The target was an HMA domain-containing protein from Bacteroidota.

Target sequence: MNTLKFKSNINCTGCLSKVTPVMNDEKAIQQWDVNLEHDDRTLTVETNDLSAEEVQKIVGKVGFKAQLIED

Starting antibody Fv, with heavy (HC) and light (LC) chains each numbered sequentially: VH: QVQLVQSGAEVKETGESLNISCKVSGNSSTDYLISWVRQMPGNGLEWMGRIFLGESFTNYRPSFQGHVTISADKSTSTAYLQWRSLKASDTAMYYCARDELIKLKRGGYNQRLDIWGQGTMVTVSS VL: EIVMTQSPLTLPVTPGAPASISCRSSQSLLRGKENNLLDWYLQKPGQSPQLLIYLASTRFSGVPDRFSGSGSGTDFTLKISRVEAEDVGVYYCMQSNKGGDFGQGTRLEIK

This is the structural model for those sequences.
């Protein structure tokens, strides 16, 4: 189980309404969240098998971007 | 108090166009997601699609995509359900409902239909 | 699409008796470890639907505590501990993740 964290441009409840179906549809995502209170709009994804690039592609389907936060 | 107020009943003939409305009353915010739900006579509920009033972003149930148009006018906080050419099988009660985003325990989001309009009966005769 | 199957389709109940309505989904509605994405609605005669229960077991604001929801994964139950005349109507379960799929409805009737 890997946790990936991203800086994102998912910045409003309407944005979350577009993102929620595509994230919830993805079987490889065990858990996800967006912290709207953080300046980075941190997208957190727990997954067994998805790469950062694959997560970026998923949110890109609905017009959003995510940049991986390195440790 | 937020309420969803729908336009009045419609009696139409096959082939006519129709536009029915759902206005958010009780504030002027555009932060509402509005779903449309169909109930054919004697049948259960069918979710048709939703729209975010603040922007032109829609999600359709695939079986309804291309058969109806869901749109919004953010200046009036109003969602619309539109047909270009009505069929007798479009006879139904149509509800709008607020699709409220809720945060899940341990993160993530989901939605629920917490406030419903009074319904618009559409009757299409052949 | 997720197929939602309710049973029974018609439920005659003596006033004051308990009632139980089953809802089964063709796919698990469990998200993560604890979130079951299933809602219950009641449509009273001549009225719009109203939300009763969300996330399988959480009562919506103003819903009497005689209504309770339970279940996880693919099997869910709505219970009414003591049916009152005002509880008459059609009960729908709904998966609430990808838009929505409603069950076919359970008509609660007073006998």
């Amino acid at each position: 189980m890997n946790t990936l964290k991203f800086k994102s441009n998912i910045n409003c409840t309407g944005c979350l309404s577009k993102v929620t179906p595509v994230m919830n549809d993805e079987k490889a995502i065990q858990q996800w969240d967006v912290n709207l209170e953080h300046d980075d709009r941190t997208l957190t994804v727990e997954t067994n098998d998805l790469s950062a690039e694959e997560v970026q592609k998923i949110v890109g389907k609905v017009g959003f971007k995510a940049q991986l936060i390195e440790d | 108090q937020v309420q969803l107020v729908q336009s009045g009943a419609e009696v139409k003939e096959t082939g006519e166009s129709l536009n029915i409305s759902c206005k958010v009353s009780g504030n002027s915010s555009t932060d509402y997601l509005i779903s449309w739900v169909r109930q054919m006579p004697g049948n259960g509920l069918e979710w048709m699609g939703r729209i975010f009033l603040g922007e032109s972003f829609t999600n359709y149930r695939p079986s309804f995509q291309g058969h109806v148009t869901i749109s919004a006018d953010k200046s009036t906080s109003t969602a619309y359900l539109q047909w270009r050419s009505l069929k007798a099988s479009d006879t139904a009660m149509y509800y709008c409902a607020r699709d409220e985003l809720i945060k899940l325990k341990r993160g993530g989001y989901n939605q629920r239909l917490d406030i419903w309009g009074q319904g618009t009966m559409v009757t299409v005769s052949s | 699409e997720i197929v939602m199957t309710q049973s029974p389709l018609t439920l005659p109940v003596t006033p004051g008796a308990p009632a139980s309505i089953s809802c089964r989904s063709s796919q698990s509605l469990l998200r993560g470890k604890e979130n079951n994405l299933l809602d219950w609605y009641l449509q009273k005669p001549g009225q719009s639907p109203q939300l009763l229960i969300y996330l399988a077991s959480t009562r919506f604001s103003g819903v009497p505590d005689r209504f309770s929801g339970s279940g996880s994964g693919t099997d869910f139950t709505l219970k009414i501990s003591r049916v009152e005349a005002e509880d008459v109507g059609v009960y729908y379960c709904m998966q609430s993740n990808k838009g929505g799929d409603f069950g076919q409805g359970t008509r609660l009737e007073i006998k």

Structures and outcomes were computed, not measured, with each edit's effect inferred from the predicted interface.

## Variant 1: HC F52L + LC R31Q + LC G32K + LC N97F

HC Phe52, in CDR-H2, rested against target Gly14, and LC Arg31, in CDR-L1, hydrogen-bonded to target Asn24. LC Gly32 grazed target Gln30 and Gln31, and LC Asn97, in CDR-L3, grazed target Asn24. The variant was predicted to bind much more weakly than the starting design, which remained the parent sequence. No reliable pose emerged, and no single edit could be blamed.

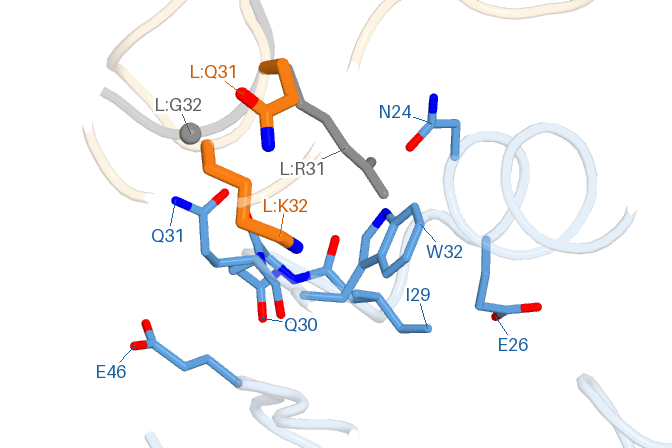
LC G32K + LC R31Q, laid onto the parent pose near target Asn24, Gln30 and Gln31, with old side chains gray, new ones orange and target residues blue. Only one of the repeated predictions is pictured each time, with dashes for its possible hydrogen bonds; the text counts only contacts that most of the models share.

## Variant 2: LC R31Q

Alone, this edit replaced the arginine at target Asn24 with a neutral amide. Predicted affinity was about the same, and the edit was not kept. Although the pose differed, LC Gln31 still touched and hydrogen-bonded to Asn24, suggesting that this bond mattered more than the positive charge.

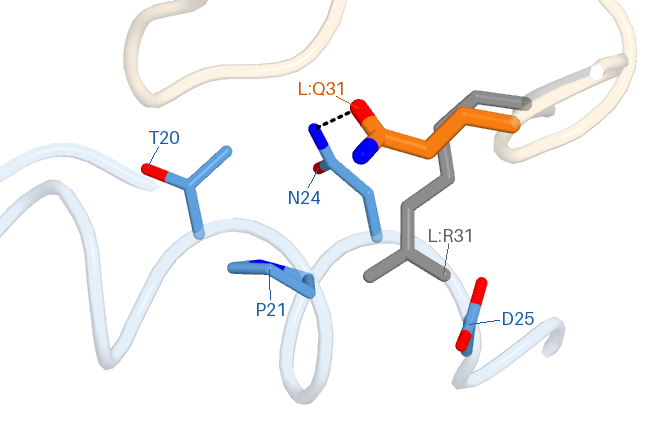
LC R31Q near target Asn24 and Asp25, with the parent laid onto the new pose.

## Variant 3: HC Y109M

HC Tyr109, in CDR-H3, lay against target Leu16, Thr20 and Trp32 and made a backbone hydrogen bond to target Asn24. With methionine, the modelled interface deteriorated sharply. The antibody could not be placed reliably, perhaps because a flexible side chain covered that largely hydrophobic patch less well than a broad ring.

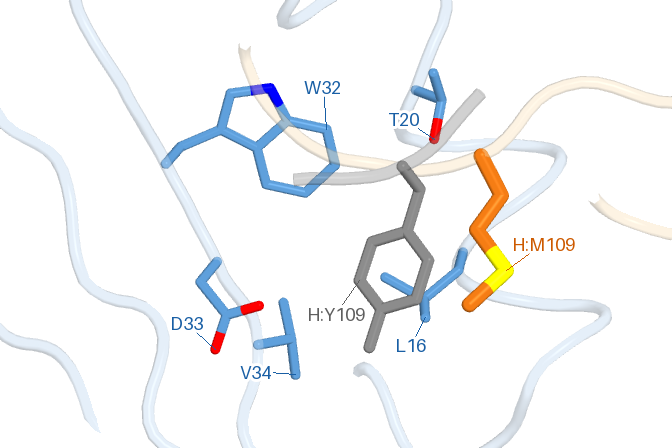
HC Y109M beside target Leu16, Thr20 and Trp32.

## Variant 4: HC F52Y

This edit added a hydroxyl to the ring touching target Gly14. It was expected to reduce affinity and was dropped. HC Tyr52 reached target Cys12, Thr13 and Gly14, but HC Glu55 lost its salt bridge to target Lys18, and HC Gly108 its backbone hydrogen bond to target Asp33. Those polar losses may have outweighed the added packing.

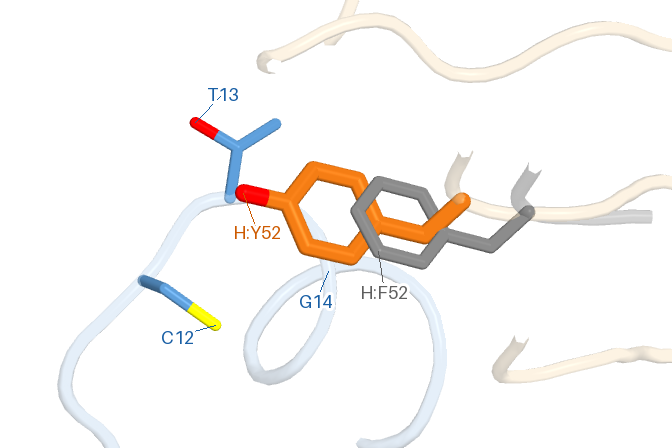
HC F52Y beside target Cys12, Thr13 and Gly14.

## Variant 5: HC L33F + HC G107R

HC Leu33, in CDR-H1, touched target Ser17, while HC Gly107, in CDR-H3, only skimmed the target strand from Gln31 to Asp33. The variant was predicted to bind more tightly and became the parent sequence.

HC Phe33 lay against Lys18 and Pro21 on the target helix. HC Arg107 ran along target Gln31 and Asp33 and formed a salt bridge with target Glu46, although HC Arg106 lost its backbone hydrogen bond to Gln31. Broader helix coverage, the new charge pair or both could explain the gain.

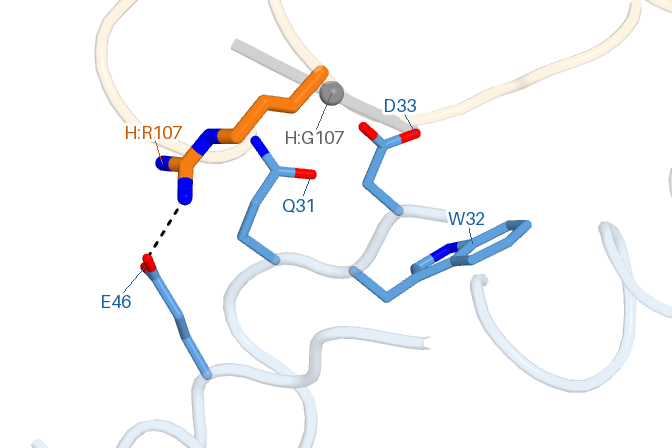
HC G107R beside target Gln31, Trp32, Asp33 and Glu46.

## Variant 6: HC F52L + HC F57N

In the new parent sequence, HC Phe52 contacted target Ser17 and Lys18, and its CDR-H2 neighbour Phe57 covered target Val22 and Val62. Removing both rings was expected to hurt badly. No dependable pose remained. Polar asparagine seemed a poor partner for valines, though its effect was not isolated.

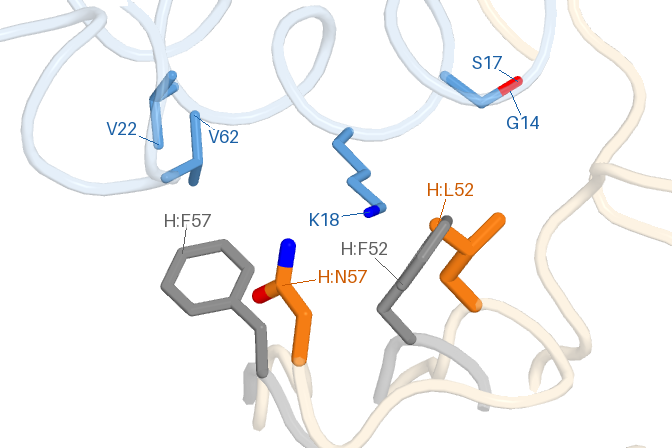
HC F52L + HC F57N near target Ser17, Lys18, Val22 and Val62.

## Variant 7: HC D31S + HC L101Q + HC Y109F + HC N110L

HC Asp31, in CDR-H1, touched target Gly14. In CDR-H3, Leu101 met target Leu16, Ser17 and Thr20, Tyr109 covered the adjoining patch, and Asn110 hydrogen-bonded to target Asn24. The variant was predicted to bind far more weakly and had no trustworthy pose. Possible causes included putting an amide against a hydrophobic surface and removing one from a polar contact.

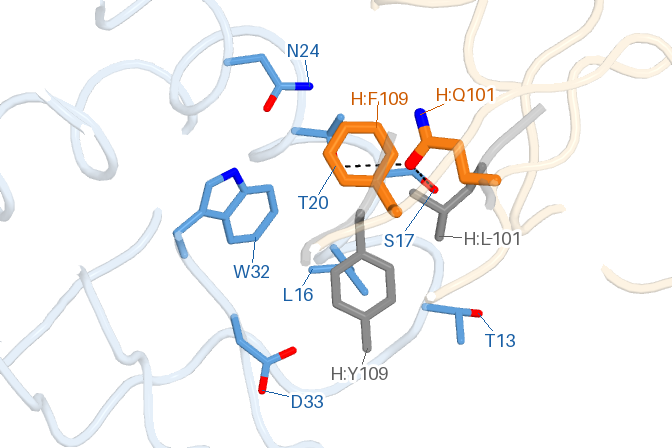
HC Y109F + HC L101Q near target Leu16, Ser17, Thr20 and Trp32.

## Variant 8: HC F33L + HC L101W + HC Y109K + LC G99Y

HC Phe33 touched target Lys18 and Pro21, HC Leu101 and Tyr109 shared target Leu16 and Thr20, and LC Gly99, in CDR-L3, made a backbone hydrogen bond to target Asp25. The modelled interface deteriorated, and the parent sequence stood.

In a shifted pose, HC Leu33 returned to target Ser17, and HC Trp101 covered target Thr13, Leu16 and Ser17. HC Lys109 formed a salt bridge with target Asp33 and a hydrogen bond to the backbone of target Val34, while LC Tyr99 found no lasting partner. The new contacts apparently failed to make up for the old ones.

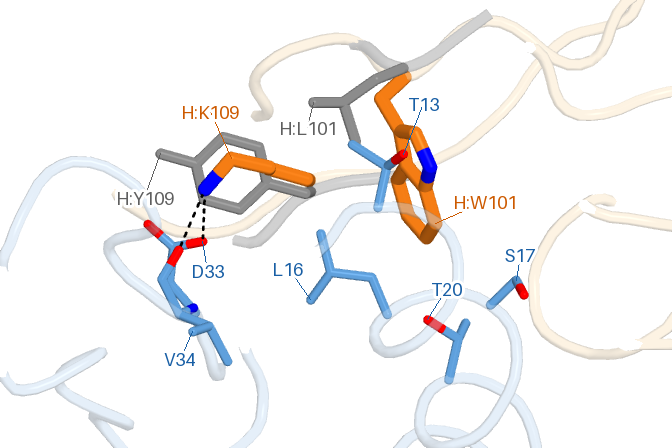
HC L101W + HC Y109K near target Leu16, Asp33 and Val34, with the parent laid onto the new pose.

## Variant 9: HC F57Y + HC L101Y + HC G108F + HC Q111Y

HC Phe57 touched target Val22 and Val62, while HC Leu101 and Gln111 met the target helix around Leu16 and Pro21, respectively. The backbone of HC Gly108 hydrogen-bonded to target Trp32 and Asp33. These edits were expected to reduce affinity greatly. Extra rings may have crowded CDR-H3, but without a credible pose the cause stayed open.

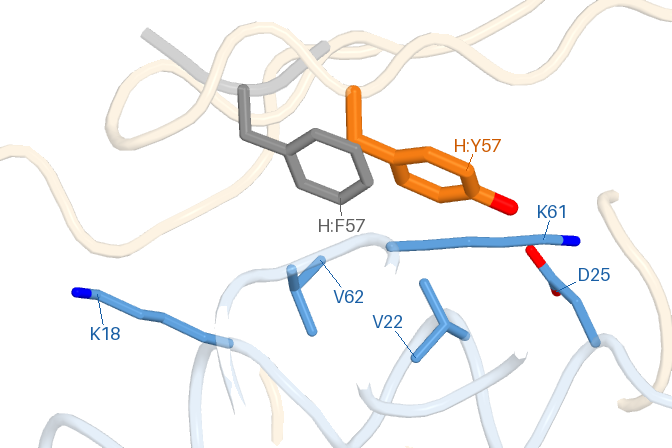
HC F57Y near target Lys18, Val22 and Val62.

## Variant 10: HC G108L

This edit changed only the glycine bonded to target Trp32 and Asp33. The variant was predicted to bind much more weakly, and its placement was uncertain. Glycine allows close approach and unusual backbone angles, either of which the loop may have needed to pair with the target strand.

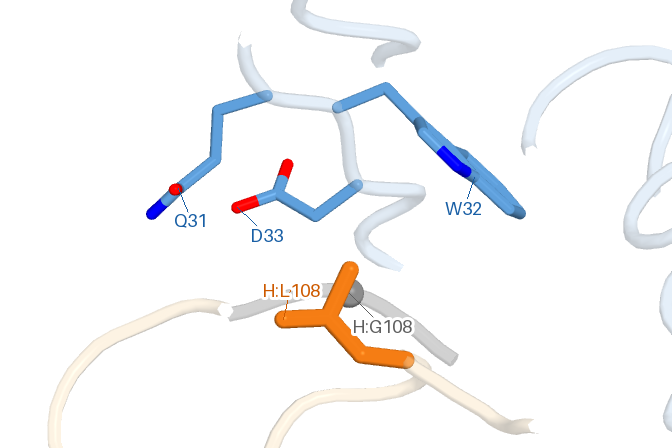
HC G108L beside target Gln31, Trp32 and Asp33.

## Variant 11: HC Y109I

Branched isoleucine replaced the ring lying on target Leu16, Thr20 and Trp32. The edit was expected to hurt severely and left no convincing pose. Together with the methionine result, this suggested that hydrophobicity alone could not substitute for tyrosine's shape and reach.

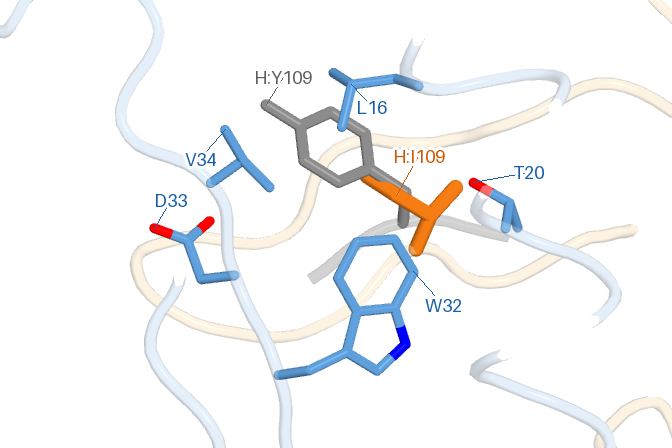
HC Y109I beside target Leu16, Thr20 and Trp32.

## Variant 12: HC F52Y + LC G32N

HC Phe52 lay against target Ser17 and Lys18, and LC Gly32 brushed target Gln30 and Gln31. The modelled interface deteriorated greatly, with no reliable pose. HC F52Y had been unfavorable before, and the larger loss here could have reflected either the LC edit or the changed parent sequence.

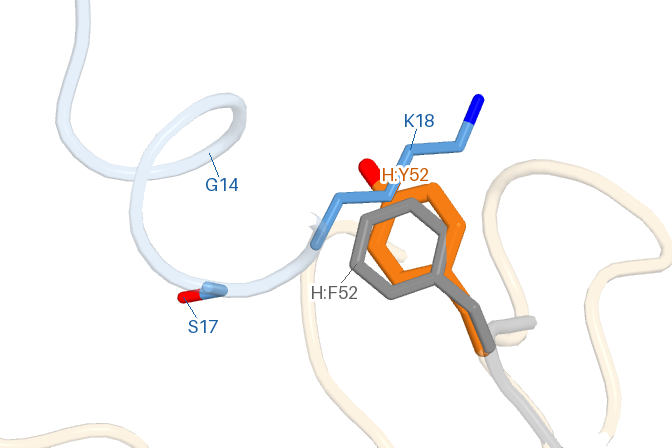
HC F52Y, laid onto the parent pose near target Gly14, Ser17 and Lys18.

## Variant 13: LC R31Y

LC Arg31 now hydrogen-bonded to both the side chain and backbone of target Asn24 and touched target Gln31. Tyrosine was expected to reduce affinity. It kept the Gln31 contact but bonded to target Trp32 instead, and LC Gly99 lost its bond to target Asp25. Leaving Asn24 appeared to be a poor trade.

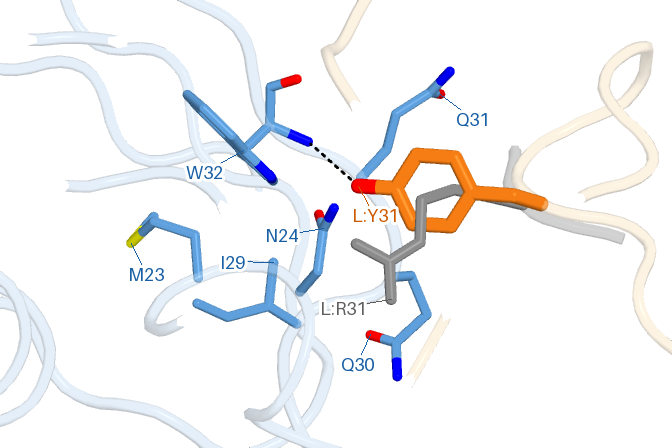
LC R31Y near target Asn24, Gln31 and Trp32.

## Variant 14: HC L101Y

HC Leu101 nestled against target Leu16, Ser17 and Thr20. With tyrosine there, the antibody was predicted to bind far more weakly and could not be positioned with confidence. Leucine probably fitted this helix face better, but size alone was a doubtful explanation, since tryptophan had been accommodated among the edits of variant 8.

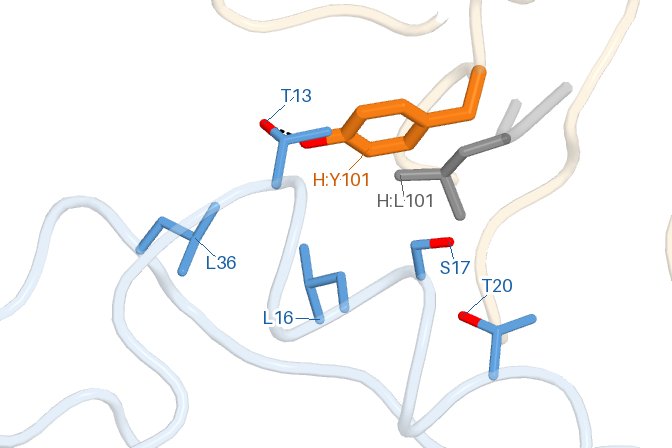
HC L101Y near target Thr13, Leu16, Ser17 and Thr20.

## Variant 15: LC R31T

A short polar side chain replaced the arginine bonded to target Asn24. The edit was expected to reduce affinity sharply. LC Thr31 made only glancing contact with Asn24, suggesting that it lacked the reach that had let arginine and glutamine hydrogen-bond there.

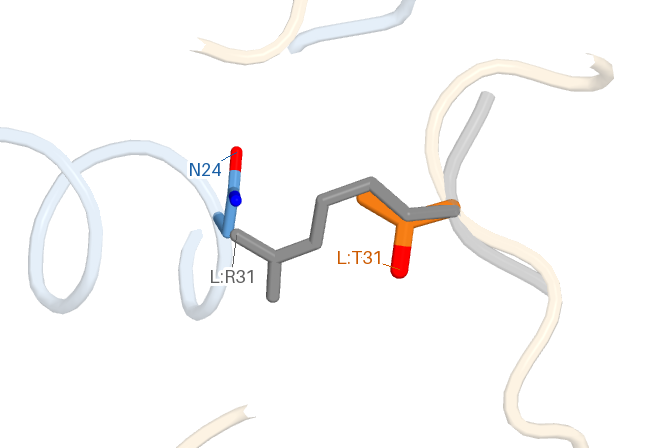
LC R31T near target Asn24, with the parent laid onto the new pose.

## Variant 16: LC K98R

LC Lys98, in CDR-L3, hydrogen-bonded to the backbone of target Asn24 and lay against target Asp25 and Lys27. Arginine was expected to help, and the edit joined the parent sequence. LC Arg98 kept the positive charge but only brushed those residues, so the contacts did not explain the gain.

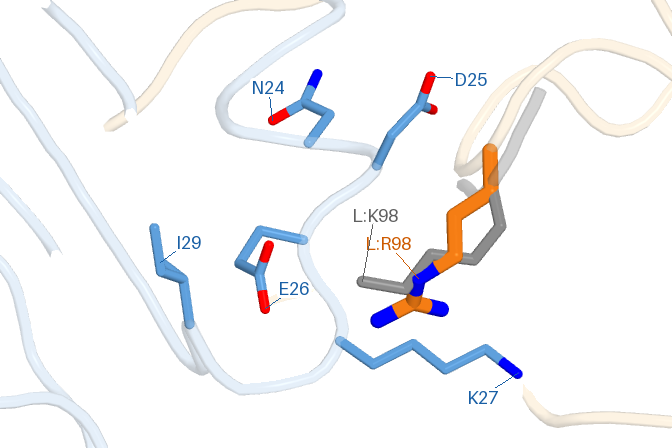
LC K98R near target Asn24, Asp25 and Lys27.

## Variant 17: HC E55D + LC R31K

HC Glu55, in CDR-H2, lay along target Lys18 in a salt bridge, and LC Arg31 bonded to the backbone of target Asn24. Both edits kept the charge and shortened the side chain. The variant was predicted to bind much more weakly.

HC Asp55 retained the salt bridge, but LC Lys31 scarcely reached target Asn24. HC Phe33, Phe52 and Phe57 also slipped off target Pro21, Ser17 and Val22, respectively. Geometry seemed to matter beyond charge, though neither edit was tested alone.

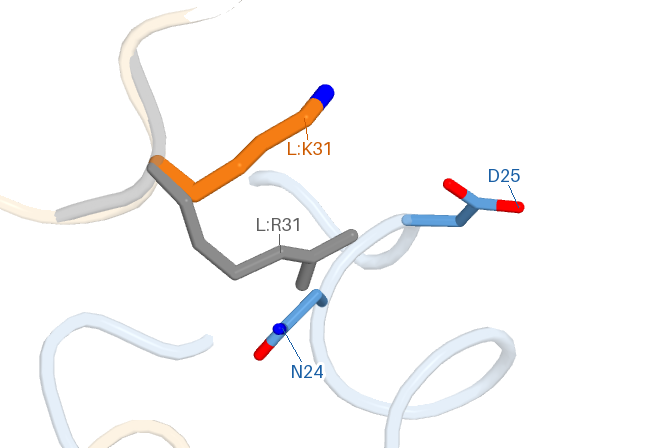
LC R31K near target Asn24 and Asp25, with the parent laid onto the new pose.

## Variant 18: HC F57Y + HC K103R + HC Q111L + LC N97L

HC Phe57 covered target Val22 and Val62. In CDR-H3, Lys103 had no stable partner, and Gln111 hydrogen-bonded to the backbone of target Ser17. LC Asn97 grazed target Asn24 and Asp25. The modelled interface improved, and all four edits were kept.

HC Tyr57 contacted target Lys18 and Val62, HC Arg103 formed a salt bridge with target Asp33, and HC Leu111 rested on target Pro21. LC Leu97 stayed peripheral. The charge pair and the nonpolar contact with proline were plausible contributors, but no edit could be credited individually.

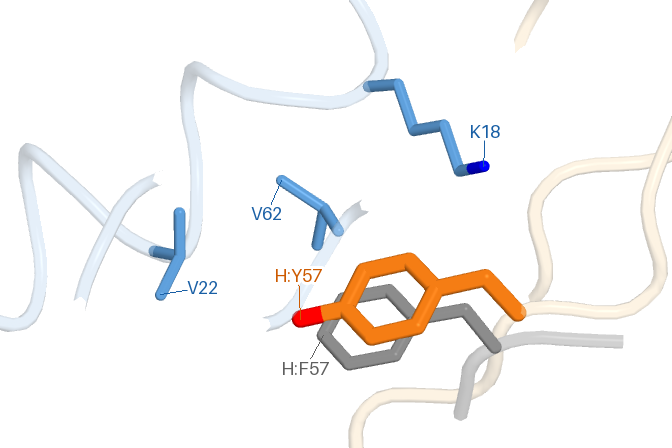
HC F57Y beside target Lys18, Val22 and Val62.

## The resulting design

Variant 18 was the best overall and was predicted to bind far more tightly than the start. It carried HC L33F + F57Y + K103R + G107R + Q111L and LC N97L + K98R.

Final sequence: VH: QVQLVQSGAEVKETGESLNISCKVSGNSSTDYFISWVRQMPGNGLEWMGRIFLGESYTNYRPSFQGHVTISADKSTSTAYLQWRSLKASDTAMYYCARDELIRLKRRGYNLRLDIWGQGTMVTVSS VL: EIVMTQSPLTLPVTPGAPASISCRSSQSLLRGKENNLLDWYLQKPGQSPQLLIYLASTRFSGVPDRFSGSGSGTDFTLKISRVEAEDVGVYYCMQSLRGGDFGQGTRLEIK

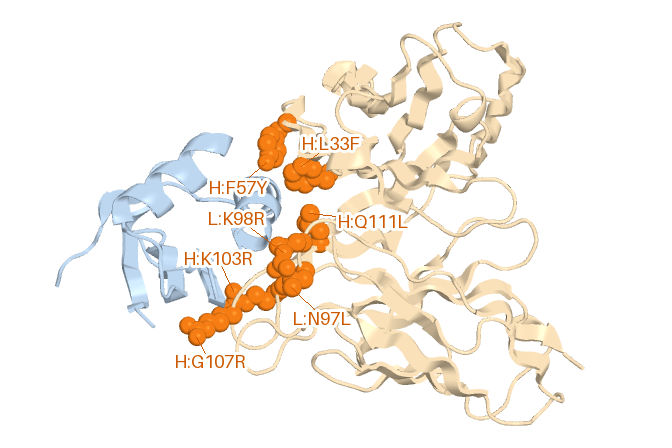
The whole final complex, with the target pale blue, the binder pale orange and side chains that differ from the start as orange spheres.

Along the target helix, the predictions favored aromatic and nonpolar side chains: HC Phe33 and Phe52 over target Ser17 and Lys18, HC Leu101 on target Leu16, and HC Tyr109 spanning target Leu16 and Trp32. The best design also had a ring at HC 57 near target Val62 and HC Leu111 on target Pro21.

At the target strand, they favored glycine at HC 108 for close backbone contact, with arginines at HC 103 and 107 reaching target Asp33 and Glu46, although each arginine arrived with other edits. Target Asn24 was best served by a long hydrogen-bonding side chain at LC 31, arginine or, in the starting design, glutamine. HC Asn110 also bonded to Asn24, and HC Glu55 paired with target Lys18. Arginine was preferred to lysine at LC 98 for unclear reasons.

The clearest things to avoid, each predicted to weaken binding on its own, were tyrosine at HC 52 or 101, leucine at HC 108, methionine or isoleucine at HC 109, and threonine or tyrosine at LC 31, both of which gave up the hydrogen bonds to target Asn24.